The target is a DUF2383 domain-containing protein from Planctomycetota.

Target sequence: MQFQFDIGSSTGKQPAQAHPPVAETVPEILRQLLDQQREQLGQILQVQVEHLNHARAAAQDNLARWRQLLGRCQDQHPEFAGHCKMAYPVMENAYVQLLEKMVQDLVEADEDAFDSEFAIQEFIDRYGMKVGQLSHLLSIVGPLSEAAHQLEEIAKQQQQQQKPS

Starting minibinder: SDILEELIRAAKENDKSRLARLVSRLARRFERRSSSSVERRIASLFGPIAEKLRKKKPKSRKALELIVLIIFLIVSFFSR

Co-folded model of the target and the binder:
């Protein structure tokens, strides 16, 4: 039994309602573990929402930095922008396929497939690393792909401005 | 907002019908707001989960909590 993976959010708290504390120890520890899993997932969701909101508020500044980075790379690595544009939809599709397979396995599982904590942990271990790795890669390649698209649009607009009246 | 708390409450209370209704509500919300084929594929994942909750009877509360964690993961895709 493992209760040592707390994310450290509950340290220092003494339950003020400790008058009858003994009979509640094991159910309270299990509840606290589940609350920390909920809290961790909620924190991940909030961080992603805040990241997207900051990206929207600063999108032009962020994309300008990514465009500048790509511009410096073009002399030495002229294919890099194209590779980023080609890679993103492939990685995004892989992530979607992973989520689809995870849900398929969940839905098709028998009623007793997740009766033990070992079976639940094995399911989480199977998908958790892959989900994390692909999500991280998308967070890097996504901005680069968007910057590459914007550099292409800028080049097209400069070519179209050949005849001032 | 409150839907994350409601999902966790329903799982802790072993209330499969409430959990199925909440997941169905998420399905409708994200299907109506999906703008790309990728987003529509992800939004379509909620329906089968709601159906499993109505028809299948997970034997443990921990299985319901796993389902809630997976729902949170799917929802996180839409935070981009």
């Amino acid at each position: 039994m493992q209760f040592q993976f707390d994310i450290g959010s509950s340290t220092g708290k003494q339950p003020a309602q400790a008058h009858p504390p003994v009979a509640e120890t094991v159910p309270e520890i299990l509840r606290q573990l589940l609350d920390q899993q909920r809290e961790q997932l909620g924190q991940i969701l909030q961080v992603q929402v805040e990241h997207l909101n900051h990206a929207r508020a600063a999108a032009q500044d962020n994309l300008a930095r990514w465009r500048q980075l790509l511009g410096r790379c073009q002399d030495q690595h002229p294919e890099f922008a194209g590779h980023c544009k080609m890679a993103y939809p492939v990685m995004e599709n892989a992530y979607v396929q992973l989520l689809e397979k995870m849900v398929q396995d969940l839905v098709e599982a028998d009623e007793d497939a997740f009766d033990s904590e070992f079976a639940i942990q094995e399911f989480i271990d199977r998908y958790g690393m892959k989900v994390g790795q692909l999500s991280h890669l998308l967070s890097i390649v996504g901005p680069l792909s968007e910057a590459a698209h914007q550099l292409e649009e800028i080049a097209k607009q400069q070519q179209q401005q050949q005849k001032p009246s | 907002s409150d839907i994350l708390e409601e999902l966790i409450r329903a799982a802790k209370e072993n209330d499969k019908s409430r959990l199925a209704r909440l997941v169905s509500r998420l399905a409708r919300r994200f299907e109506r707001r999906s703008s790309s084929s990728v987003e529509r594929r992800i939004a379509s994942l909620f329906g089968p989960i709601a159906e499993k909750l109505r028809k299948k009877k997970p034997k443990s509360r921990k299985a319901l909590e796993l389902i809630v964690l997976i729902i949170f993961l799917i929802v996180s895709f839409f935070s981009r």

All structures and effects on binding here are computed predictions, not measured results.

## Positions 62 and 69

Does K62G/L69W impair binding to the target? No, predicted binding improves, and this variant becomes the working design. Binder Leu69 only grazes the target's Leu41, whereas Trp69 packs against target Leu45, Met102, Phe123 and Ile124. Binder position 62 makes little contact either way. The large ring probably helps by filling a hydrophobic patch, though it is not tested alone.

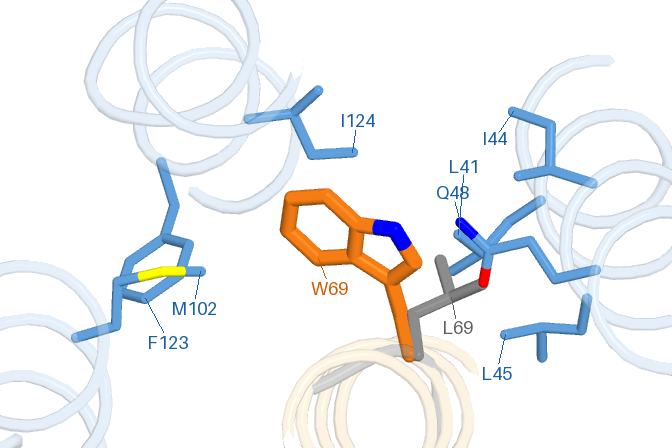
L69W (old side chain gray, new orange) sits among target residues in blue, including Leu45, Met102, Phe123 and Ile124. These views use one predicted model apiece and draw its polar contacts as dashes; some don't hold up in repeat predictions, and the text doesn't count them.

## Positions 38, 57 and 65

Would V38T/K57P/E65M damage binding? It wouldn't; modelled binding is stable. Binder Thr38 packs against target Glu92 as valine does, Pro57 mostly lets go of target Glu111, and binder position 65 moves from target Arg38 to Leu41. Nothing is carried forward.

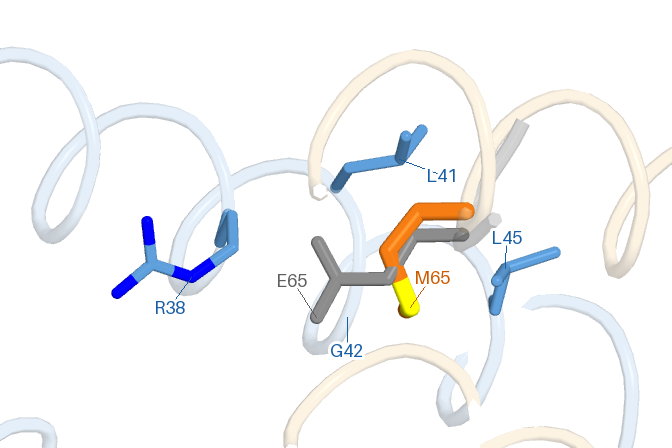
E65M is shown with target Arg38 and Leu41.

## Positions 9 and 76

Is R9E/S76R likely to hurt the interaction? No, it probably stays the same. Binder Arg76 packs against target Leu52 and hydrogen-bonds to target Ser135, both beyond serine's firm reach, while binder position 9 stays uninvolved. The extra contacts bring no clear gain, and the working design stands.

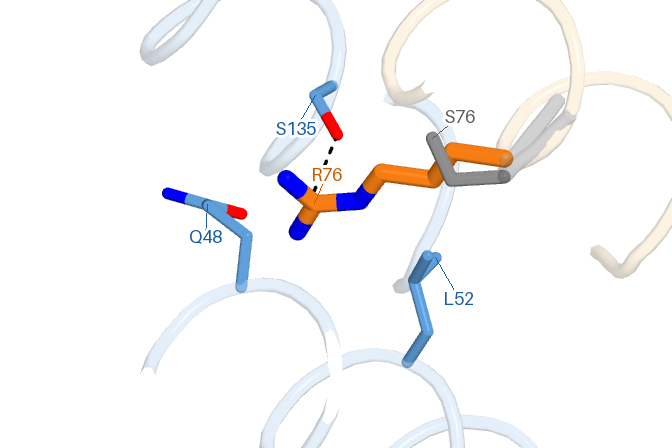
S76R appears beside target Leu52 and Ser135.

## Positions 72 and 77

Does F72S/F77Q weaken binding? No; it is predicted to remain intact. Binder position 72 trades target Leu45 for Val49. Binder Gln77 gives up the target's Glu92 and Val96, but keeps Tyr95, reaches Leu138 and hydrogen-bonds to Tyr88. Neither phenylalanine seems essential, though both stay in the working design.

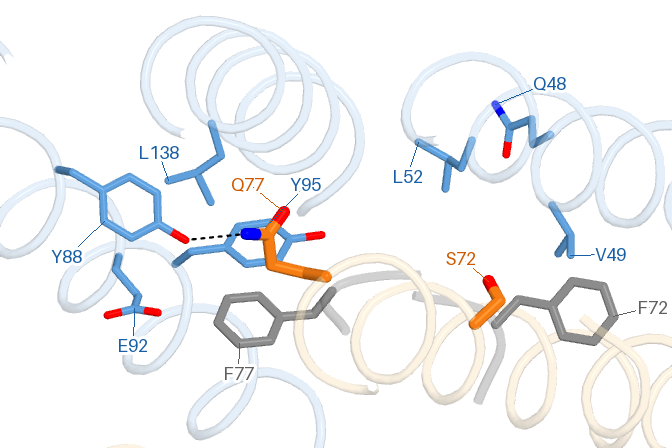
F72S/F77Q is shown with target Val49, Tyr88, Tyr95 and Leu138.

## Positions 5 and 75

Does binding suffer with E5Q/V75K? It doesn't; the prediction holds steady. Neither binder position touches the target consistently, before or after, which may be why the charge changes matter little. Neither is kept.

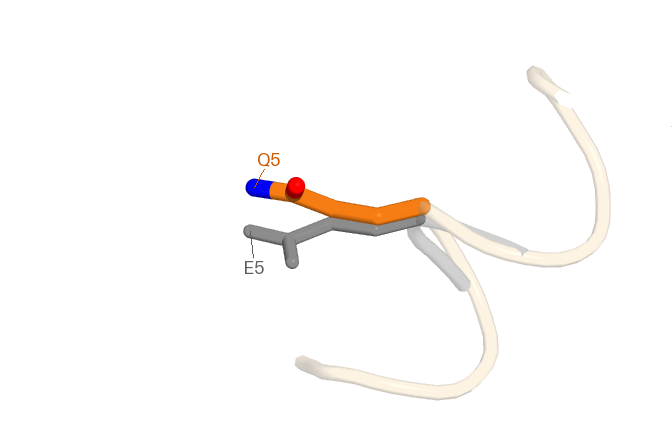
E5Q has no target residue close enough to be drawn.

## Positions 61, 72 and 77

Should we expect R61N/F72K/F77I to hurt? No, predicted binding is about the same. Binder Asn61 removes a positive charge near target Arg38, but Lys72 loses its hold on target Leu45. In a shifted pose, binder Ile77 packs against target Tyr95 and Leu99. Gains and losses may cancel, and the working design stays.

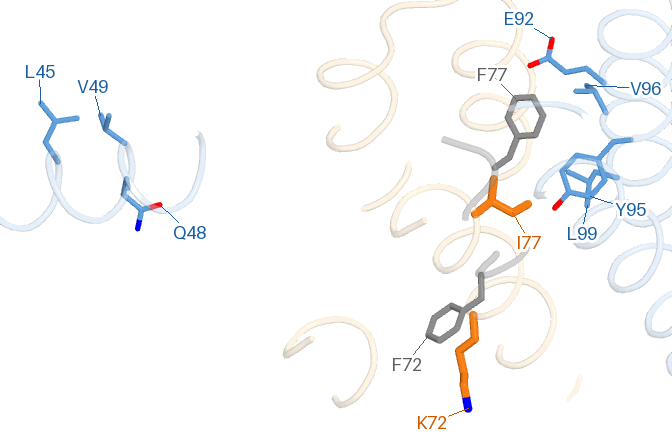
F72K/F77I appears with target Leu45, Tyr95 and Leu99.

## Positions 48 and 52

Does P48S/K52R impair binding? No; modelled binding is left intact. Binder Lys52 hydrogen-bonds to the target backbone at Leu106, Val107 and Ala109, where a helix ends and carbonyl oxygens are typically free. Arginine preserves these bonds and adds target Asp110, while binder position 48 remains marginal. Neither substitution is adopted.

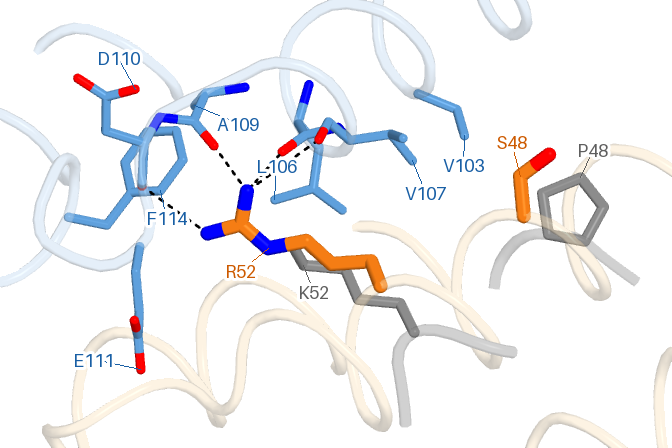
P48S/K52R is shown with target Leu106, Val107, Ala109 and Asp110.

## Positions 49 and 60

Would I49T/S60M damage binding? It would; predicted binding suffers, and the variant is dropped. Binder Ile49 packs against target Val103, which the smaller, more polar threonine only brushes. Binder Met60 rests on target Asp115 but cannot replace serine's hydrogen bond to the backbone of target Phe114. Either loss could contribute.

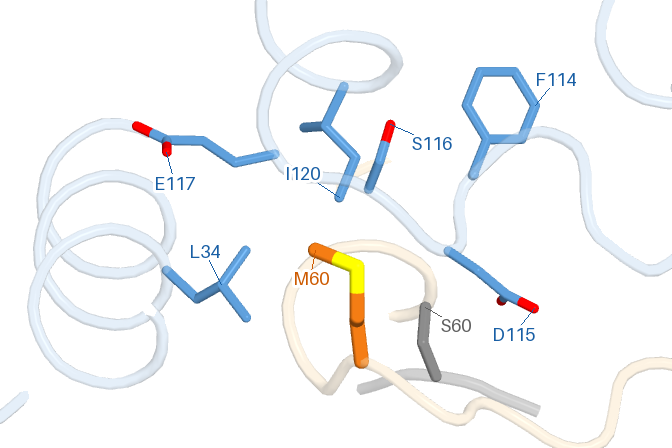
S60M appears near target Phe114 and Asp115.

## Positions 52 and 67

Is K52R/I67S likely to hurt the interaction? No, it probably changes little. Binder Arg52 again finds the target backbone, here at Ala109 and Asp110. Binder Ser67 loses most of isoleucine's packing on target Leu106, a contact that appears dispensable in this pairing. The working design is unchanged.

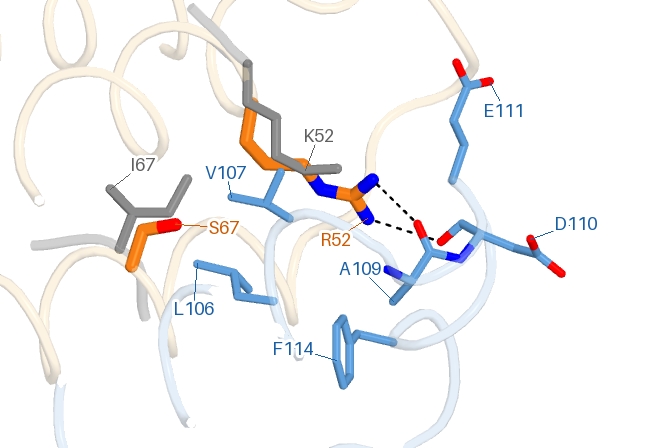
K52R/I67S is shown with target Leu106, Ala109 and Asp110.

## Positions 8, 45 and 79

Does I8K/L45I/S79L weaken binding? Yes, predicted binding is impaired. Binder Lys8 loses isoleucine's contact with target Gln46, and Leu79 finds no steady partner. Binder Ile45 keeps the target's Glu100 and Val103 but loses Leu99, and the pose shifts. Isoleucine's branching near the backbone may fit poorly, though the cause is not isolated. The variant is discarded.

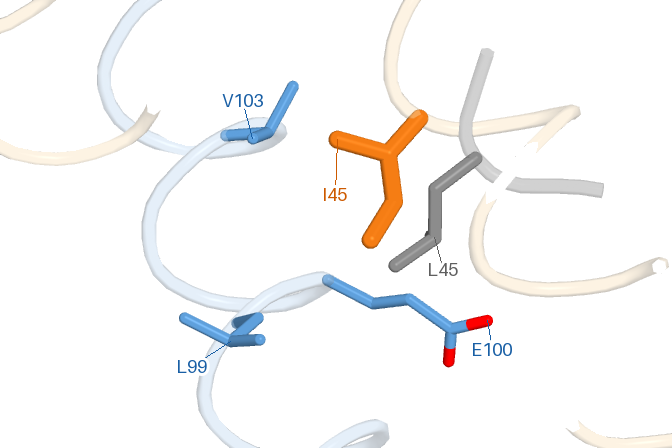
L45I appears with target Leu99, Glu100 and Val103.

## Positions 41, 63 and 70

Does binding suffer with R41K/A63K/I70M? It does; predicted binding falls sharply. Binder Arg41 hydrogen-bonds to target Asn93 and forms a salt bridge with target Glu100. Lysine loses both, perhaps because it lacks arginine's broad, branched tip. Binder Lys63 gains a salt bridge to target Glu111 and Met70 adds hydrophobic contacts, but Lys52 and Ser60 lose bonds to the target backbone. The polar losses may explain the drop, and nothing is kept.

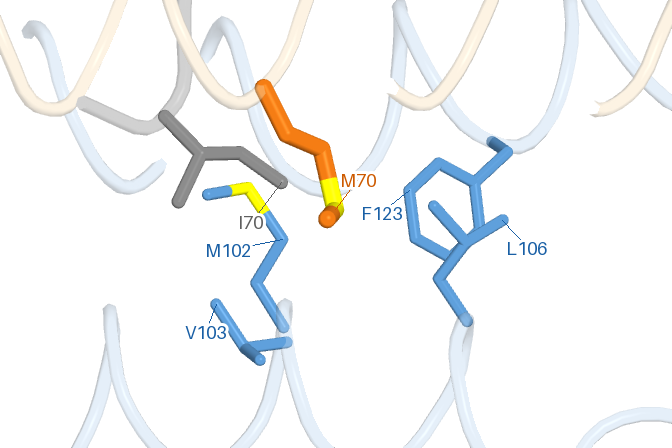
I70M is shown with target Met102, Val103, Leu106 and Phe123.

## Positions 8, 56 and 77

Should we expect I8V/K56Y/F77T to hurt? No, predicted binding is much the same. Binder Val8 loses target Gln46, Tyr56 settles against target Glu111, and Thr77 packs against and hydrogen-bonds to target Tyr95. Binder Ser60 also loses its backbone bond, hinting that I49T was the costlier half of I49T/S60M. The working design stands.

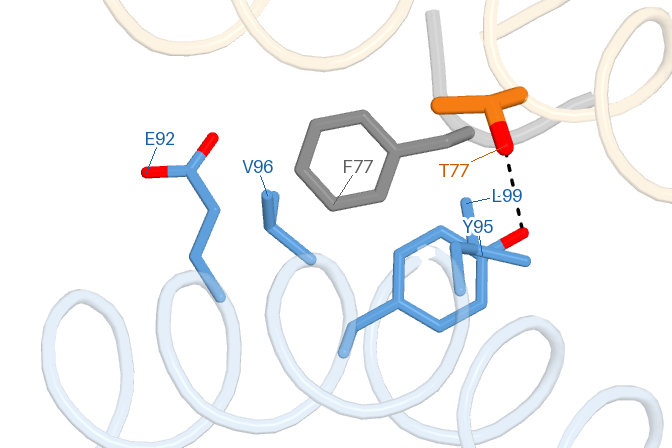
F77T appears with target Glu92, Tyr95 and Val96.

## Positions 45, 68 and 77

Does L45Y/V68W/F77N impair binding? Yes, predicted binding is far worse, and the variant is dropped. Binder Leu45 sits against the target's Leu99, Glu100 and Val103, whereas Tyr45 lands on its Glu92, Tyr95 and Val96. The pose shifts, pulling binder Arg41 off target Asn93. Binder Trp68 makes only glancing contact, and Asn77 hydrogen-bonds to target Ser135. Tyrosine may simply be too bulky for leucine's site.

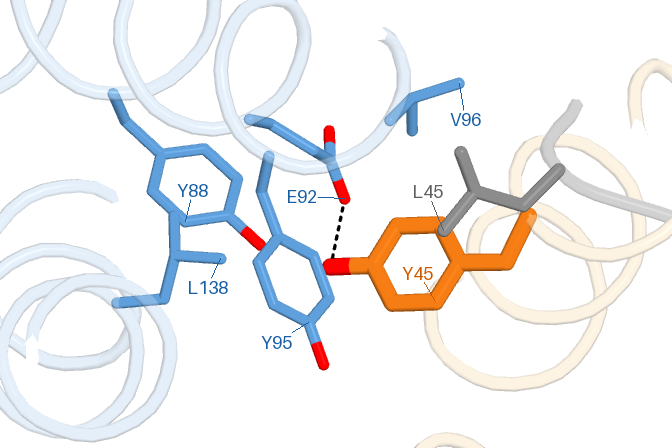
L45Y is shown with target Glu92, Tyr95 and Val96.

## Positions 73, 77 and 80

Would L73F/F77I/R80E damage binding? It wouldn't; modelled binding is stable. Binder Phe73 leaves the target's Leu99 and Met102 but keeps Val131 and gains Tyr95, Gly132 and Ser135, apparently an even trade. Binder Ile77 retains target Tyr95, and binder position 80 stays uninvolved. None is carried forward.

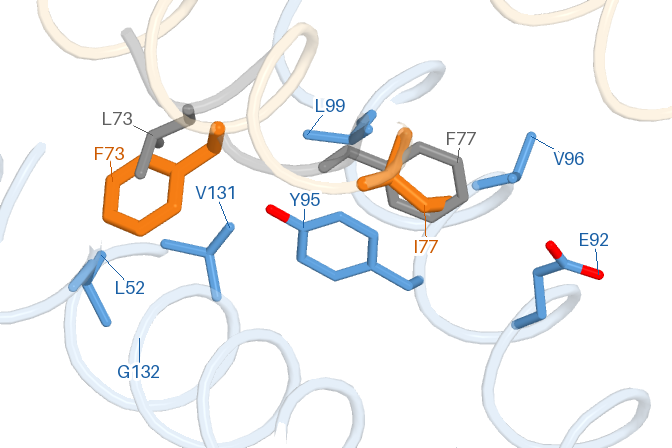
L73F/F77I appears with target Tyr95, Leu99, Val131 and Gly132.

## Positions 42, 60 and 68

Is I42Q/S60H/V68M likely to hurt the interaction? Yes, it likely hurts badly, and the variant is discarded. No reliable bound arrangement emerges, so there are no new contacts to interpret. Binder Ile42 normally packs against target Val96 and Leu99, and polar glutamine may suit that greasy surface poorly. His60 or Met68 on the binder could also be responsible.

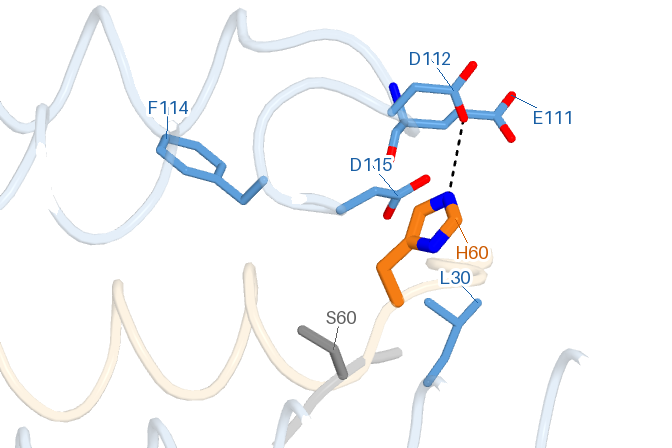
S60H is shown near target Phe114 and Asp115.

## Positions 57, 73 and 77

Does K57L/L73F/F77Q weaken binding? Yes, predicted binding is impaired. Binder Leu57 loosens the contact with target Glu111, and Gln77 packs against and hydrogen-bonds to target Tyr95. This time binder Phe73 holds only target Val131, with nothing replacing Leu99 and Met102. Since L73F and F77Q are each tolerated in other company, the combination may be at fault. It is not kept.

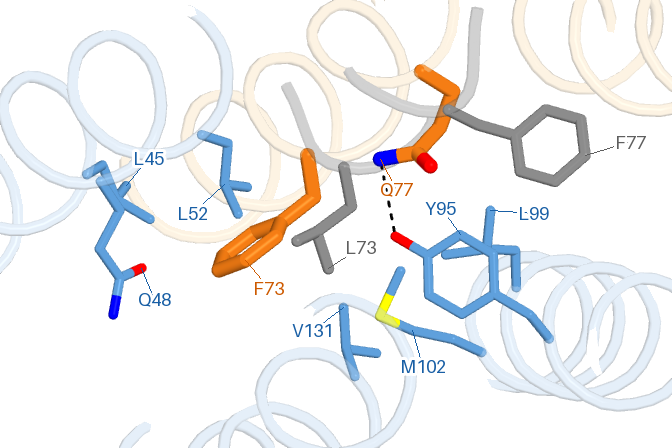
L73F/F77Q appears with target Tyr95, Leu99, Met102 and Val131.

## Positions 23, 49 and 77

Does binding suffer with V23L/I49L/F77H? It doesn't; predicted binding improves, making this the working design. Binder Leu23 is away from the interface, and Leu49 preserves the packing on target Val103. Binder His77 leaves the target's Glu92 and Val96, keeps Tyr95 and hydrogen-bonds to Ser135. The pose also shifts, bringing Leu4, Leu7 and Ile8 of the binder's first helix against target Leu45 and Val49. That added packing may matter, since bonds to Ser135 accompany no improvement in other variants. No single substitution can take the credit.

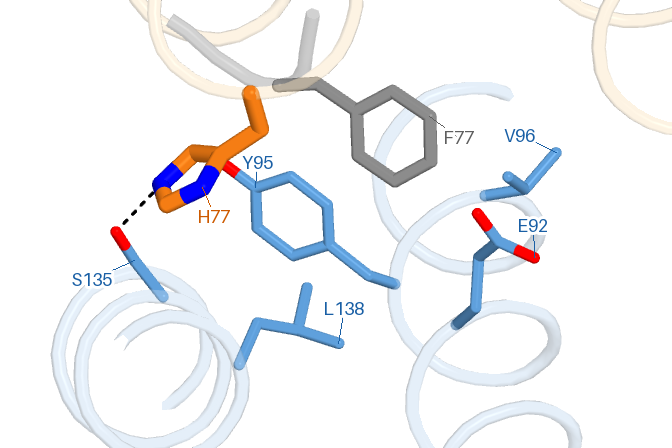
F77H is shown with target Tyr95 and Ser135.

## Positions 38 and 65

Should we expect V38N/E65Q to hurt? No, predicted binding stays about the same. Binder Asn38 replaces valine's packing on target Glu92 with a hydrogen bond and touches target Val96. Binder Gln65 rests on target Leu41 as glutamate does. Both positions seem tolerant, and the working design stands.

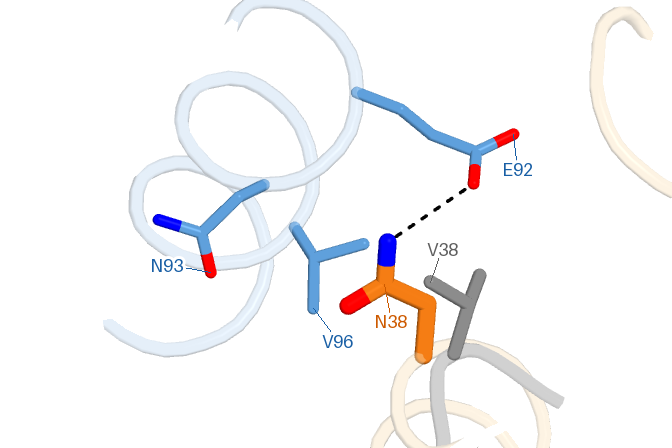
V38N appears with target Glu92, Asn93 and Val96.

## What the target wants

The best design by prediction carries V23L/I49L/K62G/L69W/F77H: SDILEELIRAAKENDKSRLARLLSRLARRFERRSSSSVERRIASLFGPLAEKLRKKKPKSRGALELIVWIIFLIVSHFSR

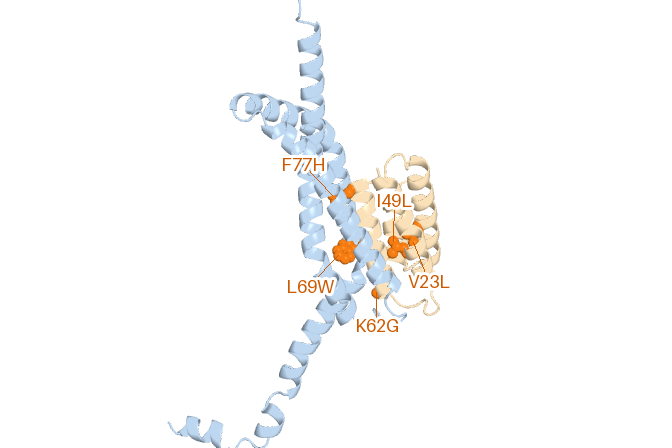
The final complex shows the target in pale blue and the binder in pale orange, with side chains changed from the start as orange spheres.

The predictions favor a hydrophobic center built from the binder's third and fourth helices. Binder Trp69 supplies a large ring against target Met102, Phe123 and Ile124. Binder Ile42, Leu45, Leu49, Ile70 and Leu73 offer medium aliphatic side chains to the target stripe from Val96 to Val103. Binder Leu4, Leu7, Ile8 and Phe72 extend the coverage to target Leu45 and Val49.

At the edges, the predictions favor arginine at binder position 41, facing target Asn93 and Glu100, and lysine or arginine at 52, facing the target backbone around Ala109. Binder position 77 accepts varied side chains that keep contact with target Tyr95, with histidine in the best design.

The changes to avoid are those seen in variants with weaker predicted binding: polar residues at binder positions 42 and 49, tyrosine or isoleucine at 45, and lysine at 41. Each comes with other substitutions, so these are cautions rather than proven causes.